# Designing a minibinder against a STAS domain-containing protein from Nonlabens

Target sequence: MALEIKNIEGVICLKGAVSSSHITEVVNFFKGLIAIESRVIVNFCDVTSNQKSLLREFIKLENNLTDDQEFLFYGATPADAVQLYKEINNPQNFYSIAA

Starting binder: SSPSSSSSAAEKILKKLEKLKEEIEEAREEENPEEIQEILEKLKELFEEVYKEEEESEKLRALKKIKKFAFENLPNEKDMIEVWKFFQMYLILQ

Every structure and outcome here was computed, and none came from a binding measurement.

## Where binder helices 3 and 4 met the target

We begin with three changes to the binder: phenylalanine 71 to asparagine, lysine 85 to valine and phenylalanine 87 to tyrosine. Predicted affinity was far lower. Originally, Phe71 on helix 3 rested against target Val82 and Tyr85, while on helix 4 Lys85 met target Pro78 and Phe87 met Leu72. The variant could not be placed reliably, so the starting design remained our reference.

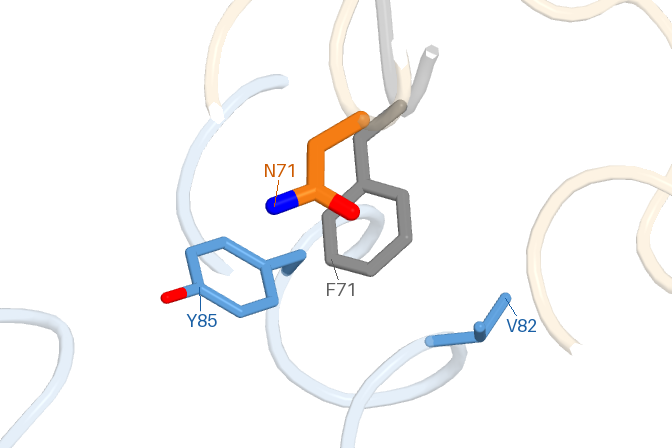
Phenylalanine 71 to asparagine, with the old side chain gray, the new one orange, and target Val82 and Tyr85 blue. Dashes in these pictures mark polar contacts in a single prediction; only those that persist from model to model count as bonds in the text.

Next came phenylalanine 87 to isoleucine, glutamine 88 to tyrosine and leucine 91 to methionine. This was a much poorer predicted binder, with no trustworthy pose. The original helix 4 residues had covered target Leu72 and Tyr74, and Gln88 had hydrogen-bonded to the target's Gly75 backbone, an arrangement the new shapes may have disrupted.

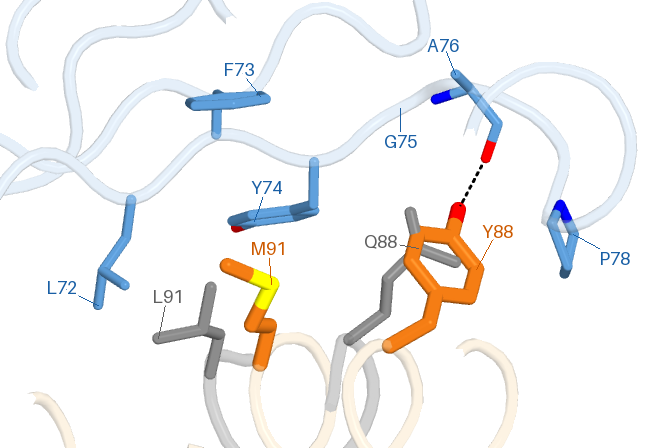
Glutamine 88 to tyrosine and leucine 91 to methionine, near target Leu72, Tyr74 and Gly75.

Changing glutamate 77 to proline, leucine 91 to threonine and glutamine 94 to arginine was predicted to be very damaging. The pose was uncertain, but proline could not keep Glu77's salt bridge to target Lys86, and threonine offered Leu72 and Tyr74 less hydrophobic surface. Gln94 had only grazed target Ile41.

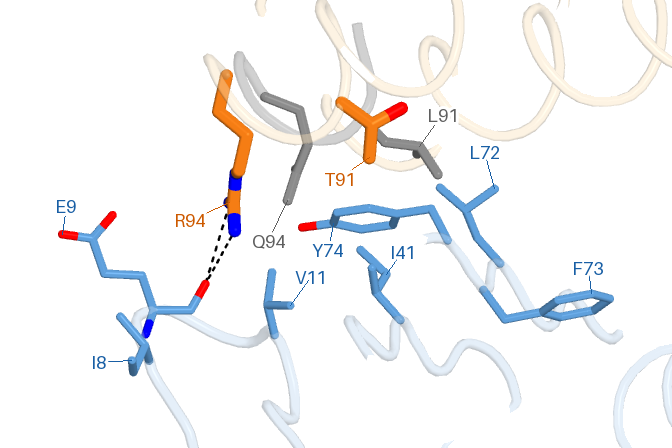
Leucine 91 to threonine and glutamine 94 to arginine, near target Ile41, Leu72 and Tyr74.

What about phenylalanine 71 to aspartate, alone? It was far inferior by the score, and no convincing complex emerged. A small, charged side chain was presumably a poor substitute for a ring against the hydrophobic surfaces of target Val82 and Tyr85.

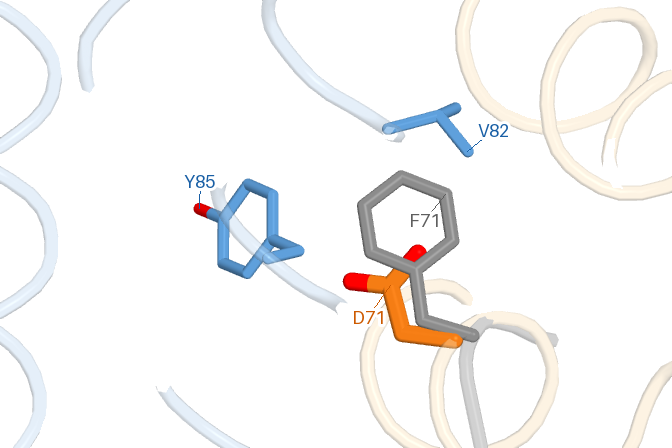
Phenylalanine 71 to aspartate, beside target Val82 and Tyr85.

With lysine 67 to threonine, leucine 91 to alanine and isoleucine 92 to leucine, predicted affinity was lower. Lys67 had formed a salt bridge with target Glu62 and a hydrogen bond with Tyr85, while Leu91 and Ile92 both leaned on target Tyr74. Threonine and alanine may have been too short, though an uncertain pose left that open.

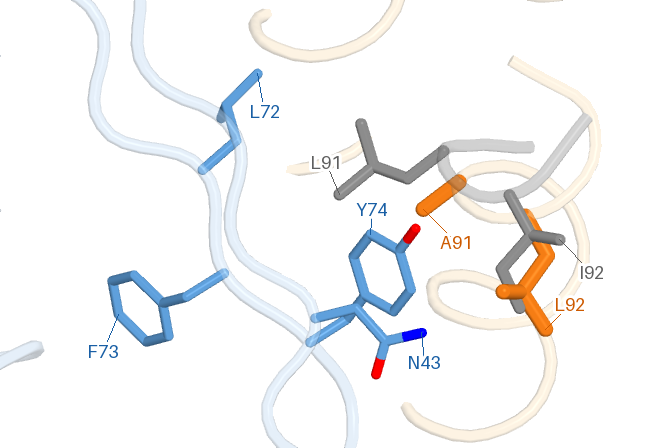
Leucine 91 to alanine and isoleucine 92 to leucine, near target Leu72 and Tyr74.

Another design combined glutamate 56 to tryptophan, leucine 60 to aspartate and phenylalanine 71 to tyrosine. It was predicted to be severely damaging and had no dependable placement. Glu56 had lain against target Arg39, and Leu60 against Arg39, Ile41 and Leu72. Charge on that largely hydrophobic patch was one suspect, but either new ring could have contributed.

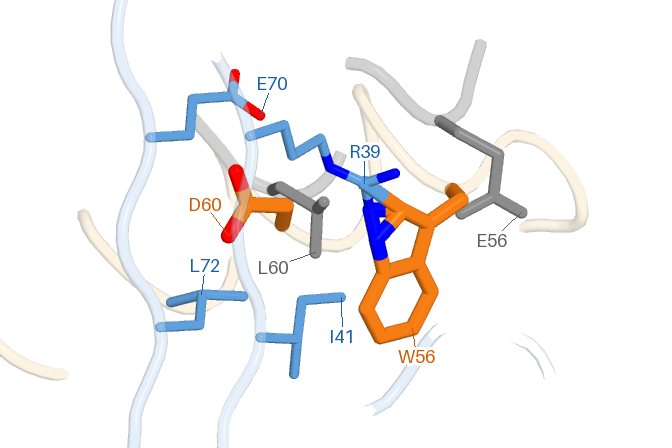
Leucine 60 to aspartate and glutamate 56 to tryptophan, near target Arg39, Ile41 and Leu72.

## The target's Pro78 helix and neighboring strands

Isoleucine 81 to glutamate was predicted to be advantageous, and this design became the reference. The helix 4 glutamate kept isoleucine's contacts with target Pro78, Ala79 and Val82. Elsewhere, binder Trp84 gained a hydrogen bond to the target's Ala76 backbone, while binder Lys65 lost its salt bridge to Asp67. Negative charge often suits the start of a helix, so it may have complemented the target here.

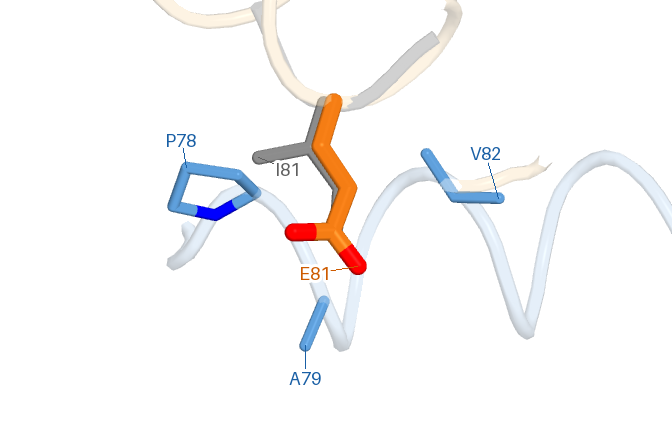
Isoleucine 81 to glutamate, beside target Pro78, Ala79 and Val82.

On that background, leucine 60 to phenylalanine gave a poorer predicted binder. Leucine had touched target Arg39 and Ile41, and the ring reached Leu72 as well. The contacts alone did not explain the decline.

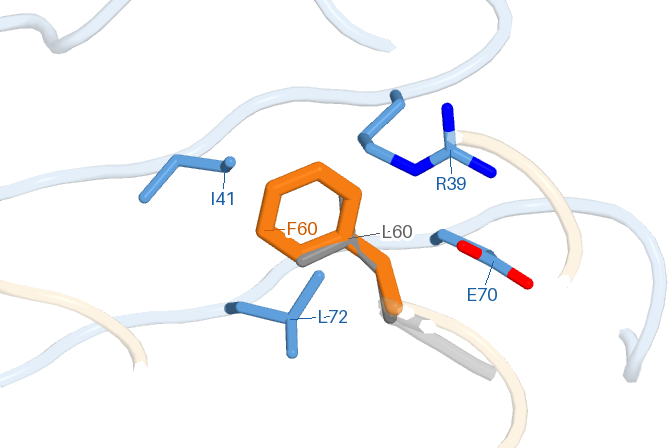
Leucine 60 to phenylalanine, beside target Arg39, Ile41 and Leu72.

With phenylalanine 71 to lysine, predicted affinity was much lower and the binder's position became uncertain. Lysine's long, flexible chain apparently could not stand in for a flat ring against target Val82 and Tyr85.

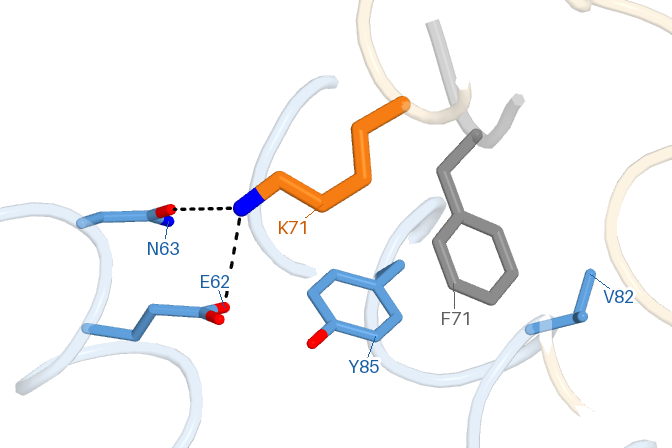
Phenylalanine 71 to lysine, near target Glu62, Val82 and Tyr85.

Then came glutamate 56 to aspartate, phenylalanine 71 to asparagine and glutamate 81 to lysine. The design was far inferior by the score, without a credible pose. Glu56 had only brushed target Arg39, so the likelier causes were the missing ring and the reversed charge beside target Pro78.

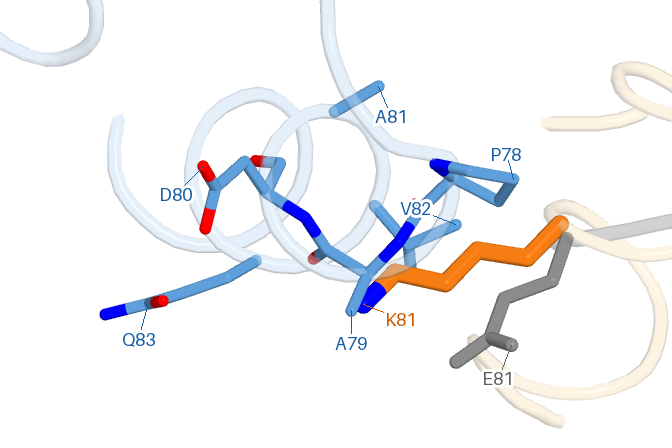
Glutamate 81 to lysine, laid onto the earlier design's pose, near target Pro78, Ala79 and Val82.

## The aromatic side chains of binder helix 4

Phenylalanine 87 to tyrosine, now alone, was predicted to be tolerated, scoring about level with the reference, which stayed. Packing against target Leu72 gave way to glancing contact with Leu72 and Phe73, and binder Glu77 stopped resting on target Lys86. Neither loss seemed to matter much.

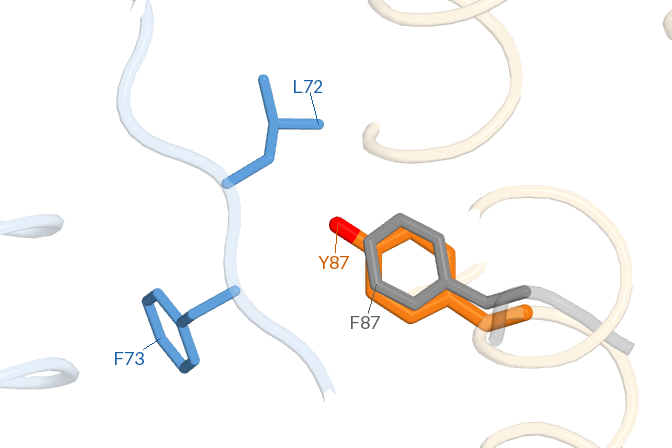
Phenylalanine 87 to tyrosine, beside target Leu72 and Phe73.

Tryptophan 84 to tyrosine left predicted affinity about the same and was not carried forward. The smaller ring kept target Pro78 and Ala81 but lost Tyr85 and the hydrogen bond to Ala76. Binder Lys65 regained its salt bridge with target Asp67, perhaps compensating.

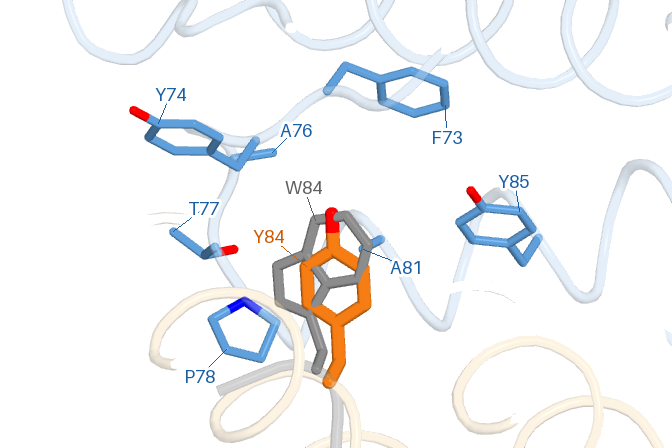
Tryptophan 84 to tyrosine, among target Ala76, Pro78, Ala81 and Tyr85.

## Along binder helix 3

Together, glutamate 56 to arginine, leucine 60 to methionine and arginine 61 to lysine were inferior by the score. Arg56 pressed against target Arg39, bringing positive charges together, which may have outweighed Met60's added contact with target Leu72. Position 61 merely traded a faint touch on target Glu70 for one on Asp67.

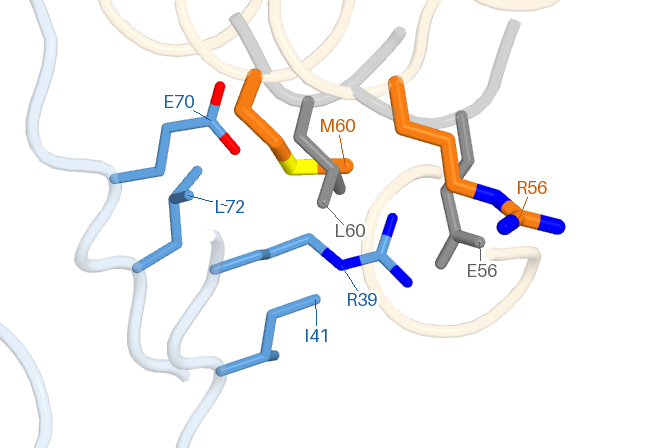
Leucine 60 to methionine and glutamate 56 to arginine, near target Arg39, Ile41 and Leu72.

And phenylalanine 71 to alanine? That made a far poorer predicted binder, with no settled placement. Alanine added no charge, which suggested that simply removing the ring from target Val82 and Tyr85 was costly.

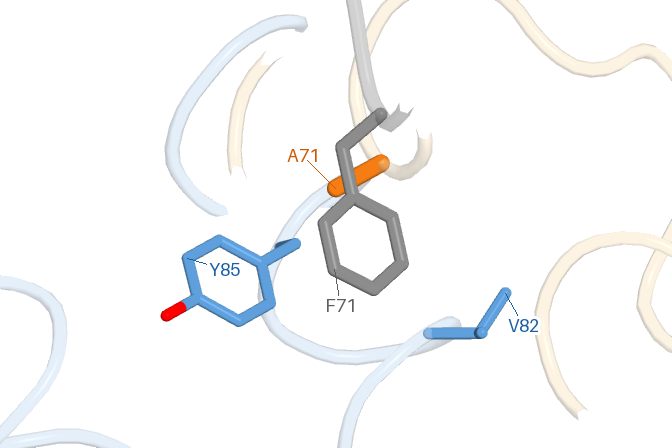
Phenylalanine 71 to alanine, beside target Val82 and Tyr85.

Phenylalanine 71 to glutamine, lysine 85 to methionine and leucine 91 to glycine were jointly predicted to be highly damaging. No reliable complex showed whether Met85 still met target Pro78. The ring was gone again, however, and glycine, which tends to loosen helices, had no side chain to offer target Ile41, Leu72 and Tyr74.

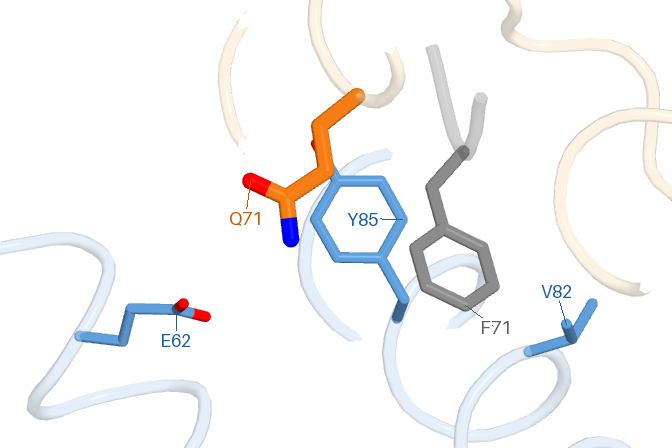
Phenylalanine 71 to glutamine, near target Glu62, Val82 and Tyr85.

The next design carried glutamate 56 to arginine, serine 57 to alanine and isoleucine 92 to lysine. Predicted affinity was higher, and all three entered the reference. This time Arg56 skimmed target Glu9, Gly10 and Ile41, while Ala57 settled against Arg39, which serine had scarcely reached. Lys92 kept the contact with target Tyr74. Binder Lys64 gained packing against target Glu70 and Leu72, although binder Arg61 approached the like-charged Arg39. A closer fit may have helped, but no single change could take the credit.

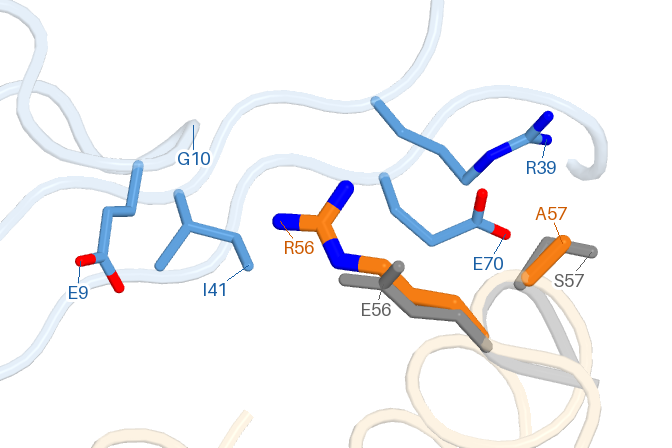
Glutamate 56 to arginine and serine 57 to alanine, near target Glu9, Gly10, Arg39 and Ile41.

## The loops flanking the target's Tyr74 strand

Glutamine 88 to leucine was far inferior by the score. Leucine still lay against target Tyr74 but could not make glutamine's hydrogen bonds to the Gly75 and Ala76 backbone. Binder Trp84 also lost target Phe73 and its bond to Ala76, and binder Lys64 lost Leu72. The amide probably helped hold the surrounding interface in place.

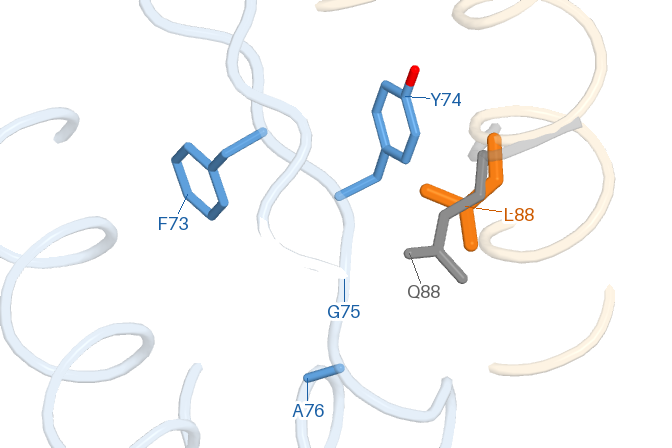
Glutamine 88 to leucine, beside target Tyr74, Gly75 and Ala76.

With arginine 28 to serine, lysine 67 to leucine and lysine 92 to isoleucine, predicted affinity was much lower. Leu67 lost the salt bridge to target Glu62 and the hydrogen bond to Tyr85, plausibly the main cost. Binder Lys64 switched to Glu62, leaving target Gln69, Glu70 and Leu72. Ile92 still met target Tyr74, and Ser28, on helix 1, gave up only a marginal contact with target Ile97.

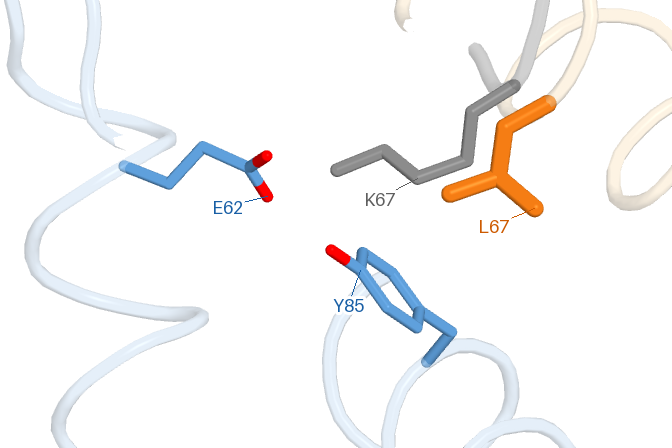
Lysine 67 to leucine, beside target Glu62 and Tyr85.

Serine 2 to asparagine, glutamate 54 to proline and lysine 65 to tyrosine produced a better predicted binder, which became the reference. Lys65 had lacked a steady partner, whereas Tyr65 lay against target Asp67 and hydrogen-bonded to it. Binder Lys64 gained a salt bridge to Asp67, and binder Arg61 and Gln94 gained packing against target Glu70 and Ile41, respectively. Loop positions 2 and 54 had no lasting target contact before or after, though indirect effects remained possible.

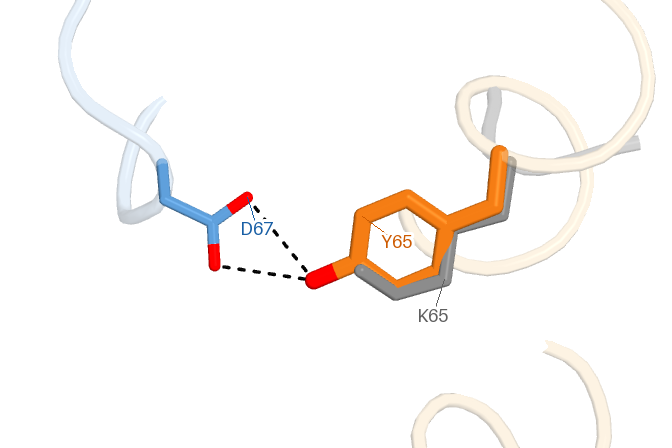
Lysine 65 to tyrosine, beside target Asp67.

## The whole interface

That last design was the best overall, far superior to the start by the score. It carried Asn2, Pro54, Arg56, Ala57, Tyr65, Glu81 and Lys92.

Final binder: SNPSSSSSAAEKILKKLEKLKEEIEEAREEENPEEIQEILEKLKELFEEVYKEPERAEKLRALKYIKKFAFENLPNEKDMEEVWKFFQMYLKLQ

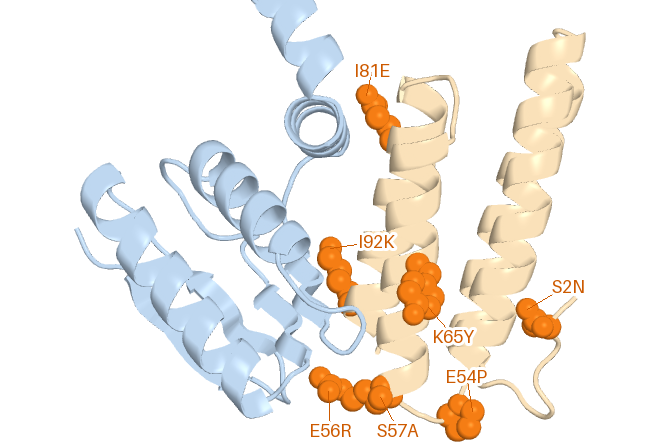
The final complex, with the target pale blue, the binder pale orange, and side chains differing from the start as orange spheres.

So what did this target want? The predictions favored phenylalanine at binder position 71, against target Val82 and Tyr85, and glutamine at 88, bonded to the target's backbone. They preferred glutamate to isoleucine at 81 and leucine to phenylalanine at 60, while the aromatic positions 84 and 87 each tolerated tyrosine.

Less directly, combined changes supported binder Lys67 reaching target Glu62, Leu91 covering the target's strands, Ala57 beside target Arg39, and Tyr65 meeting target Asp67.

The clearest things to avoid, by these predictions, were a small or charged residue at 71 and a purely hydrophobic one at 88. More tentatively, they disfavored shortening 67 or 91 and pressing an arginine at 56 against the target's Arg39.